Side-chain changes in a nanobody against a Tistrella effector binding domain protein

The surface covered by this nanobody combined several beta strands with neighbouring loops, and mixed hydrophobic side chains with charged ones. It belonged to a bacterial transcription activator effector binding domain-containing protein from Tistrella. None of these binders was made or assayed; all structures and outcomes were computed.

Target sequence: MTDIATPPPGFSRCRSGGFAVTGLAAIVSNDDPDAIGALWGRWFAERPLEGRPCAEAATFAVYDRYQGDHSAPFRLTIGRVLVPGLAVPDGLIRIDLAAADFLVLQTAGPQPAALAAGWARIWQTLPDRAFRADFDRWPDAEPDRADIHVELRA

Starting nanobody: EVQLVESGGGVVQPGGSLRLSCAASGFTLSSYDMYWYRQAAGIERELIAAIDRDGDTYYVDSVKGRFTISRDNSENTMYLQMNSLRAEDTGLYYCARLEVDYNDSGFLSGYYISWGQGTLVTVSS

Folding the sequences together gives this model.
């Protein structure tokens, strides 16, 4: 059992306030990485939020609506945190993430391999996950960095 | 103490112009992304224009081409020049600063918007 007050080696704890991600979404699974790659491909090709003011200089990959554990389908949303009060563009969705405590694993190095290794470790070592909403944060200024945020059961 | 004070609102006819001002104190305006919002009766505040710290601007479609956001860094003041005003532009106009809280990893952990008290613009036919 993992306790948020005593994080596993290599993890940090982080309290995140509520925020919203607006982006492209699809139902995907870890057993079909081509579907995940296709959504990222659309994100980069369509640039659906180009020019919109964002509160955060980062791209988010949000994982929610889990149909089971990590081996089951879930919704992936690739997006950004827009300044409050902007309308959601046609074809995108908005996901409201509640304030919560997360375990954070920073990955660095050649991507997406570093991120994939980080998630594989989470699957193997954190069995008491909440499976509500988790996310990766990709800072614009650090393309080799992605920070995995995973919520544990209260 | 962060303060934002809007001024320049009033009553104008359709097609008229107004220039709104937002005087900032307690911070350097050019170090922040700054925003104009408006609120019509019974509706939530909507973002209408933004100017980032590099001076790049954004406008929503309903005001683009009619409104111009700008700032004067020596006066620590932001402006909204509103031309070709329409009845649907009637409302309270607020300037706003977004303050962002970051965690130890540099991630957004929350945000807070500092508002002025608003200045009323009435466009009446």
């Amino acid at each position: 059992m993992t306790d948020i007050a005593t994080p596993p080696p290599g993890f940090s704890r982080c309290r995140s306030g509520g925020f919203a991600v607006t982006g492209l979404a699809a139902i995907v699974s870890n057993d079909d990485p081509d579907a995940i790659g296709a959504l990222w491909g659309r994100w980069f090709a369509e640039r659906p939020l180009e020019g919109r003011p964002c509160a955060e200089a980062a791209t988010f990959a949000v994982y929610d609506r889990y149909q089971g554990d990590h081996s089951a389908p879930f919704r992936l949303t690739i997006g950004r945190v827009l300044v409050p009060g902007l309308a959601v563009p046609d074809g995108l969705i908005r996901i409201d993430l509640a304030a919560a405590d997360f375990l954070v694993l920073q990955t660095a190095g050649p991507q997406p391999a570093a991120l994939a290794a980080g998630w594989a470790r989470i699957w193997q070592t954190l069995p008491d996950r909440a499976f509500r909403a988790d996310f990766d944060r990709w800072p614009d200024a650090e393309p080799d960095r992605a920070d995995i945020h995973v919520e544990l059961r209260a | 103490e962060v303060q934002l004070v809007e001024s320049g609102g009033g009553v104008v006819q359709p097609g008229g112009s107004l220039r709104l001002s937002c005087a900032a104190s307690g911070f350097t305006l050019s170090s922040y992304d700054m925003y104009w919002y408006r609120q019509a009766a019974g509706i939530e505040r909507e973002l209408i224009a933004a100017i980032d710290r590099d001076g790049d601007t954004y406008y929503v479609d309903s005001v683009k081409g009619r409104f111009t956001i700008s700032r004067d860094n020596s006066e620590n003041t932001m402006y909204l020049q509103m031309n070709s005003l329409r009845a649907e532009d009637t409302g309270l106009y607020y300037c706003a600063r977004l303050e962002v809280d970051y965690n130890d990893s540099g991630f957004l952990s929350g945000y807070y918007i500092s508002w002025g008290q608003g200045t009323l613009v009435t466009v009446s036919s």

Numbering runs sequentially along each chain and follows no antibody scheme. At the start, binder Y35 in CDR1 lay against target V83, framework residues Y37 and L47 met target P84 and L86, and Y58 in CDR2 covered target R52, P53 and L86. CDR3 stretched from these loops across to the strands. Each round altered the best design so far and was compared with it.

In round 1, the variant with G106->Q and F107->L had a predicted hold on the target that was about unchanged. Binder position 106 found no lasting partner either way. F107 had rested on target F19, F135 and R137, whereas leucine met C14 and V104, perhaps trading one nonpolar contact for a comparable one. Neither change was kept.

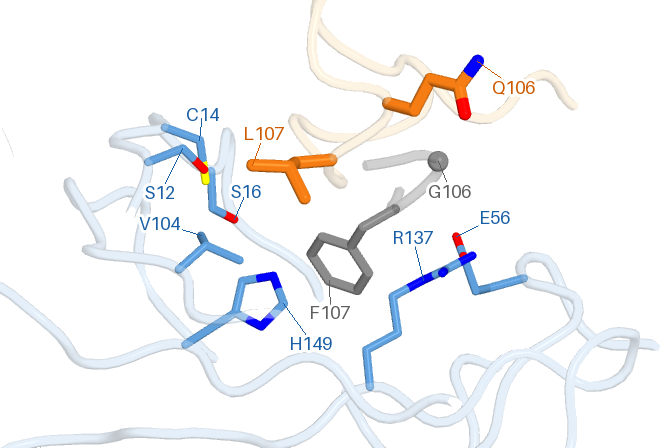
F107->L and G106->Q, with old side chains gray, new ones orange, and target residues including C14, V104 and R137 blue. In every panel, a dashed line is a polar contact in that particular model; a bond that most other predictions lack is treated as absent in the text.

With Y58->L and I113->Y in round 2, the binder was predicted to bind far less avidly, and the pair was dropped. The changes removed the ring covering target R52, P53 and L86 and enlarged a side chain beside target P84. The variant could not be placed reliably on the target, and either change could have been responsible.

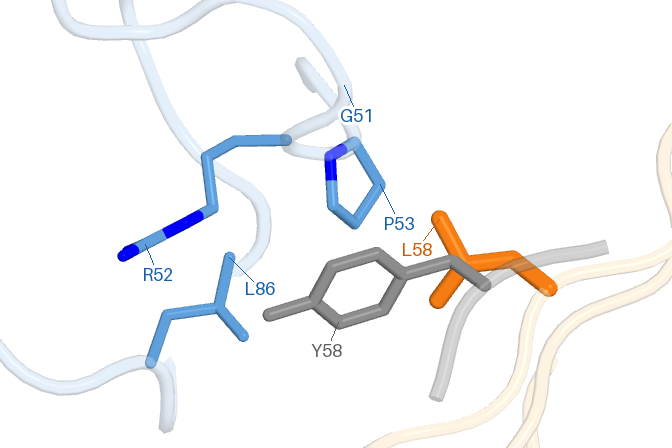
Y58->L beside target G51, R52, P53 and L86.

In round 3, L108->I and S109->D left the modelled hold much as it was, and were not retained. Isoleucine touched target E56 and V81, as leucine had. Aspartate preserved serine's main-chain hydrogen bond to target G17, added another bond to that backbone and leaned on target S16. These extra contacts brought no evident benefit.

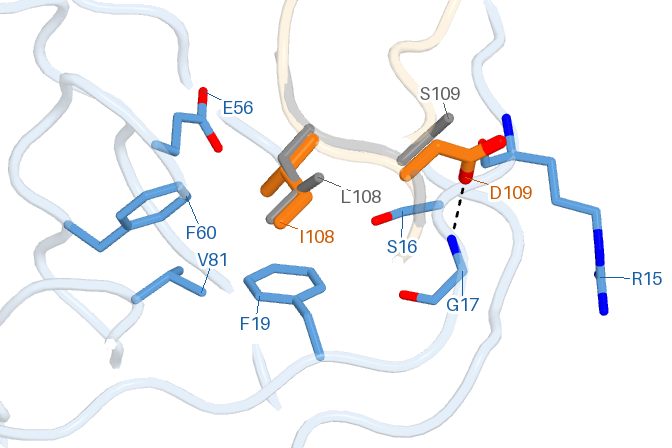
L108->I and S109->D with target S16, G17, E56 and V81.

In round 4's Y35->L and S109->L variant, the computed hold was far weaker, so the starting design stayed. Binder Y35 had contacted target V83 and binder S109 had bonded to target G17, but no dependable binding geometry emerged for the leucines. Losing the tyrosine's broad face may have mattered, although it was not tested alone.

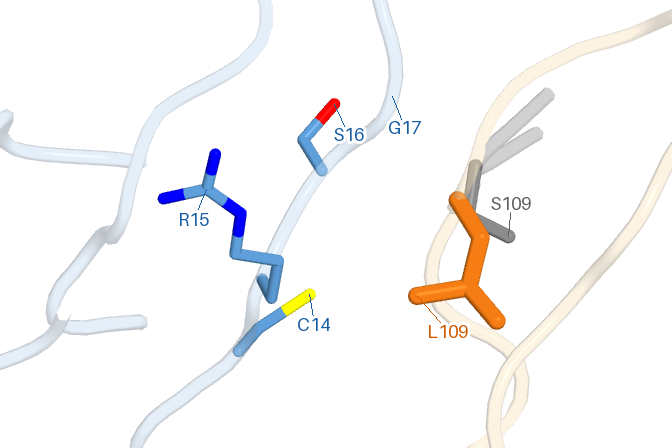
S109->L near target C14, R15, S16 and G17.

With Y58->L and G106->W in round 5, much less avid binding was expected, and both were discarded. The ring over target P53 and L86 was again removed, while a flexible glycine with no stable contact became bulky. The complex was too uncertain to show where either new side chain went.

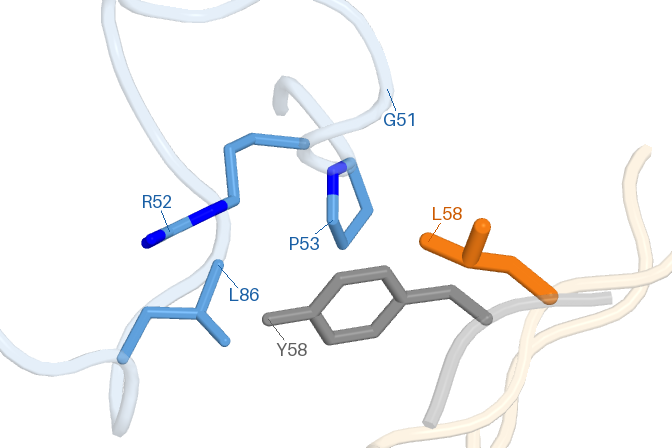
Y58->L with target G51, R52, P53 and L86.

In round 6, L108->I and S109->Y left the predicted hold about level, and neither was adopted. Isoleucine kept target E56 but lost V81, and tyrosine only grazed target R15, G17 and G18, without serine's backbone bond. That bond therefore seemed dispensable, at least in this variant.

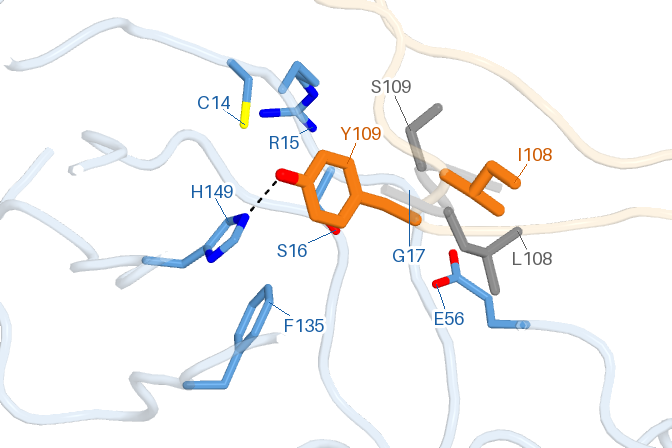
L108->I and S109->Y near target R15, G17 and E56.

In the Y58->S and F107->I variant of round 7, the modelled hold was much weaker, and the pair was rejected. Aromatic rings were taken from both the target's P53 and L86 loops and its F19 and R137 patch. Smaller side chains plausibly covered less surface, but there was no trustworthy arrangement to confirm this.

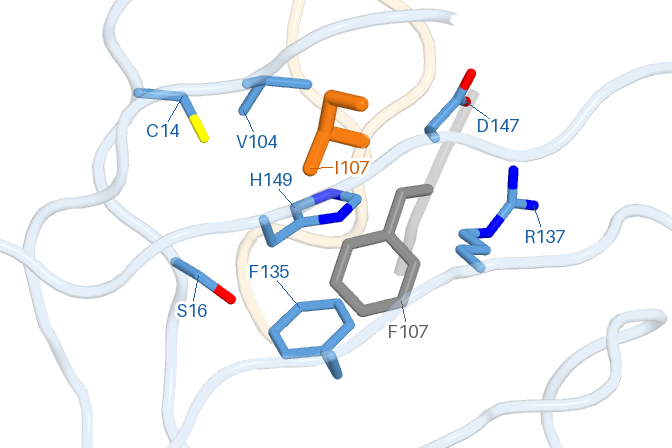
F107->I among target C14, V104, F135 and R137.

With Y58->K and N103->I in round 8, the binder was computed to bind far less avidly, and both were set aside. Lysine put a positive charge where tyrosine had touched target R52, and isoleucine replaced an asparagine lying on target C14. Charge repulsion was one possible cause, though the new contacts could not be resolved.

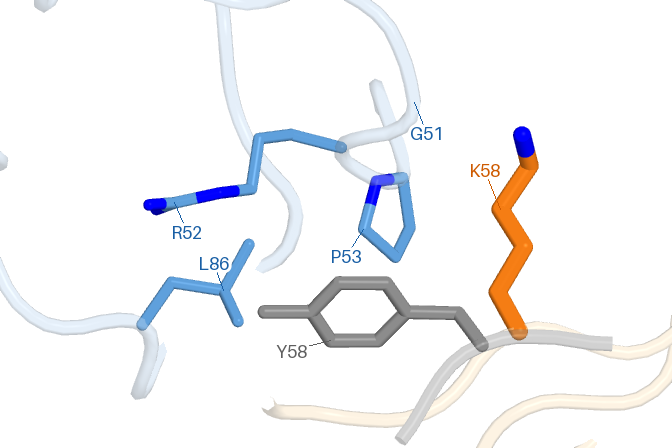
Y58->K beside target R52, P53 and L86.

In round 9, Y58->M and F107->Y left the predicted hold looser, and the starting design remained the best so far. Methionine offered target P53 and L86 a flexible chain instead of a flat ring, and tyrosine added a hydroxyl to the ring that had met target F19 and R137. The binder's placement was uncertain, leaving the cause open.

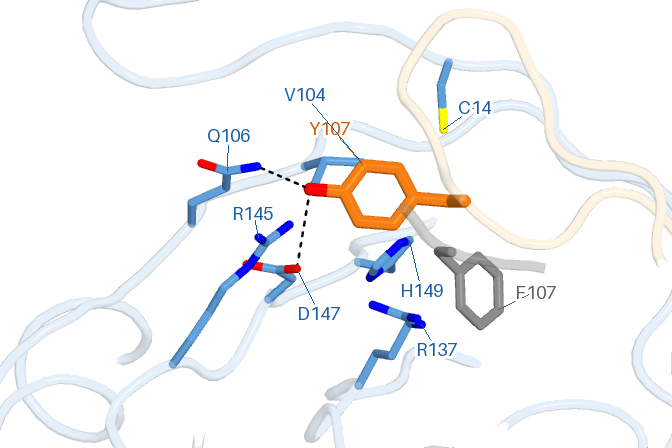
F107->Y among target V104, R137, D147 and H149.

In round 10's F107->Q and S109->Y variant, the computed hold was essentially unchanged. Glutamine left the phenylalanine's partners and hydrogen-bonded to target D147 and H149, while tyrosine lay against target R15 and kept the backbone bond to G17. Polar contacts may have compensated for the lost ring, but the pair was not carried forward.

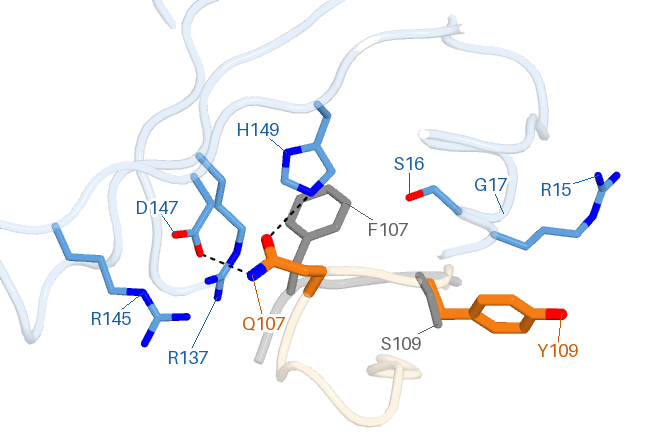
F107->Q and S109->Y with target R15, G17, D147 and H149.

With L108->F and S109->T in round 11, the binder was predicted to bind far more avidly, and this became the best design so far. Leucine had reached target E56 and V81; phenylalanine settled against F19, E56, F60 and R137. Threonine simply kept the bond to target G17. Elsewhere, binder L47, V100 and F107 gained contacts with target V83, E56 and S12, respectively. A ring suits aromatic neighbours and the flat end of an arginine, which made F108 the likelier contributor, although the two changes were not tried separately.

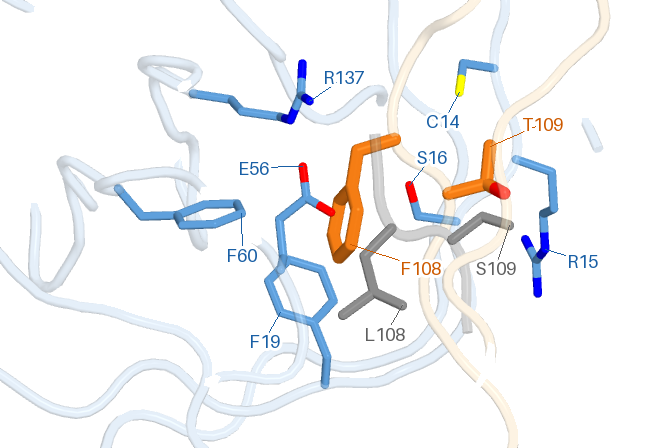
L108->F and S109->T with target S16, F19, E56, F60 and R137.

In round 12, S105->D and T109->S left the modelled hold tighter than that of the round 11 design, and both were kept. Binder S105 had only brushed target S12, whereas aspartate, a good acceptor, hydrogen-bonded to it. The restored serine maintained the bond to target G17, and binder L98, N103 and F108 picked up target P84, C14 and F135, respectively. The new hydrogen bond plausibly helped, and the earlier gain evidently did not need threonine to persist.

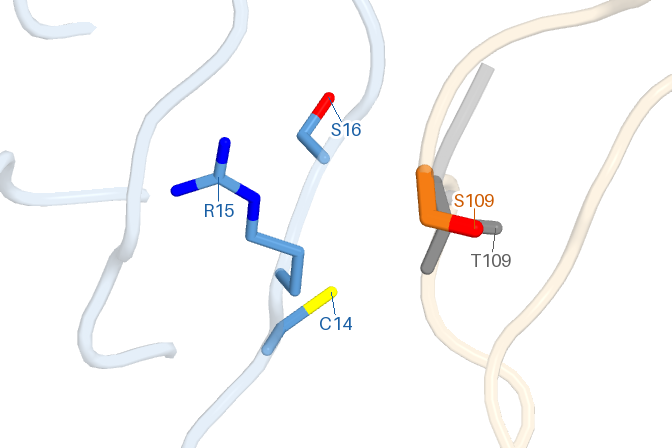
T109->S beside target C14, R15 and S16.

In the L98->I and F107->L variant of round 13, the predicted hold was weaker, so the round 12 design stood. Binder position 98 exchanged target A55 and P84 for V83. F107, which by now lay on target S12, V104, Q106 and D147, gave way to a leucine touching C14, V104 and Q106. Binder D105 lost its bond to target S12, and binder Y102 and N103 lost packing against target E56 and C14. A leucine at 107 had been tolerated in round 1, so either the altered surroundings or the branched isoleucine may have unsettled CDR3.

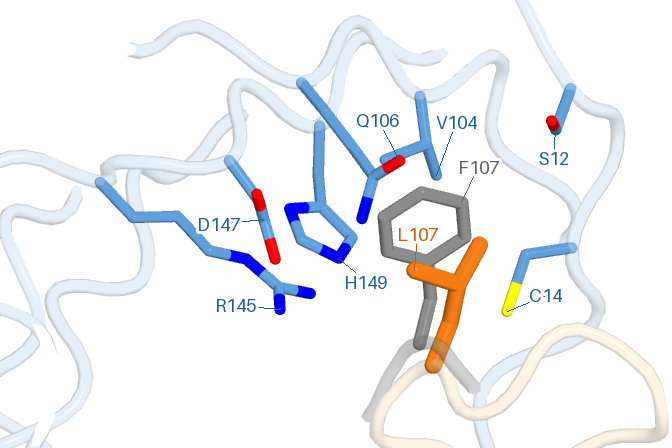
F107->L among target S12, C14, V104, Q106 and D147.

With Y102->D and Y111->W in round 14, far less avid binding was expected, and neither was retained. Binder Y102 had both leaned on and hydrogen-bonded to target E56; aspartate, shorter and of the same charge as E56, made no lasting contact. Binder Y111 had touched target F19, V81 and P84, while tryptophan met A55, V83 and P84. The whole binder shifted, gaining some contacts and losing others, possibly because of the lost anchor, the larger ring or both.

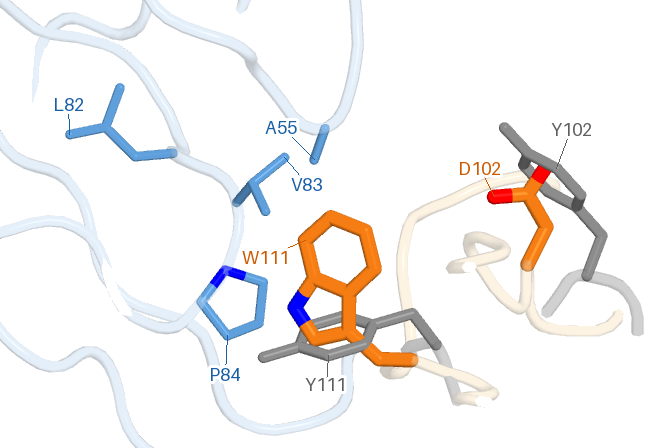
Y111->W and Y102->D, with the old binder laid onto the new pose, near target A55, L82, V83 and P84.

In round 15, S109->R and Y112->S left the computed hold tighter than that of the round 12 design, and both were adopted. Arginine kept the same backbone bond to target G17, and binder position 112 had no persistent contact before or after. The backbone of binder F108 gained a hydrogen bond to target S16, while binder L47, L98 and F108 lost contact with target V83, P84 and F135, respectively. These contacts did not clearly explain the gain.

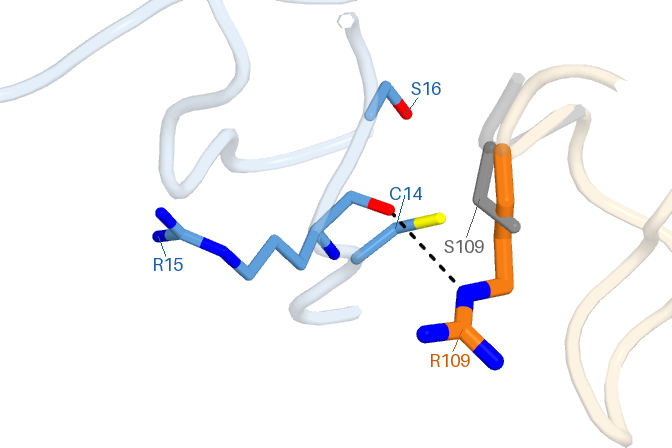
S109->R beside target C14, R15 and S16.

The best design overall came from round 15. It carried S105->D, L108->F, S109->R and Y112->S, had a confidently modelled interface, and was predicted to bind far better than the start.

Final nanobody: EVQLVESGGGVVQPGGSLRLSCAASGFTLSSYDMYWYRQAAGIERELIAAIDRDGDTYYVDSVKGRFTISRDNSENTMYLQMNSLRAEDTGLYYCARLEVDYNDDGFFRGYSISWGQGTLVTVSS

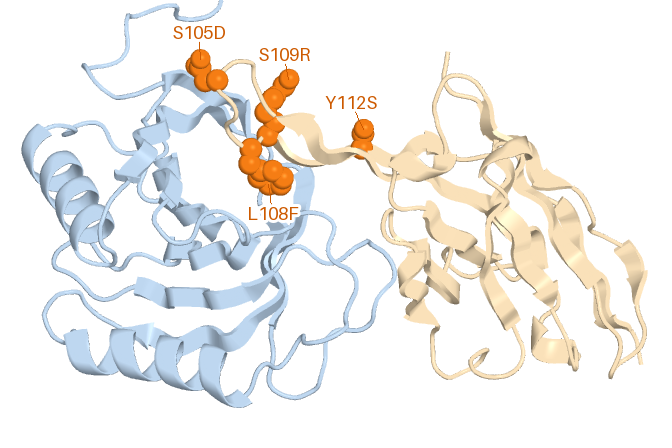
The whole final complex, with the target pale blue, the binder pale orange and side chains that differ from the start as orange spheres.

For this target, the predictions favored an aromatic CDR3 supported by hydrogen bonds. The strongest case was for phenylalanine at binder position 108, against target F19, E56, F60 and R137. Around it, the favored design placed binder D105 at target S12, binder F107 over target V104 and D147, binder Y102 at target E56, and binder Y111 between target F19 and P84. Binder position 109 worked mainly through its backbone and accepted varied side chains, with arginine doing best when paired with serine at 112.

On the target's loops, the predictions favored keeping binder Y35 against V83 and binder Y58 against P53 and L86, alongside the contacts from binder Y37, L47, L98 and I113. They argued against replacing Y58, since every variant that did so fared worse, though always with a second change present. Leucine at binder position 35, isoleucine at 98, aspartate at 102 and larger residues at 111 or 113 were also disfavored, with the same caution that each was judged as half of a pair.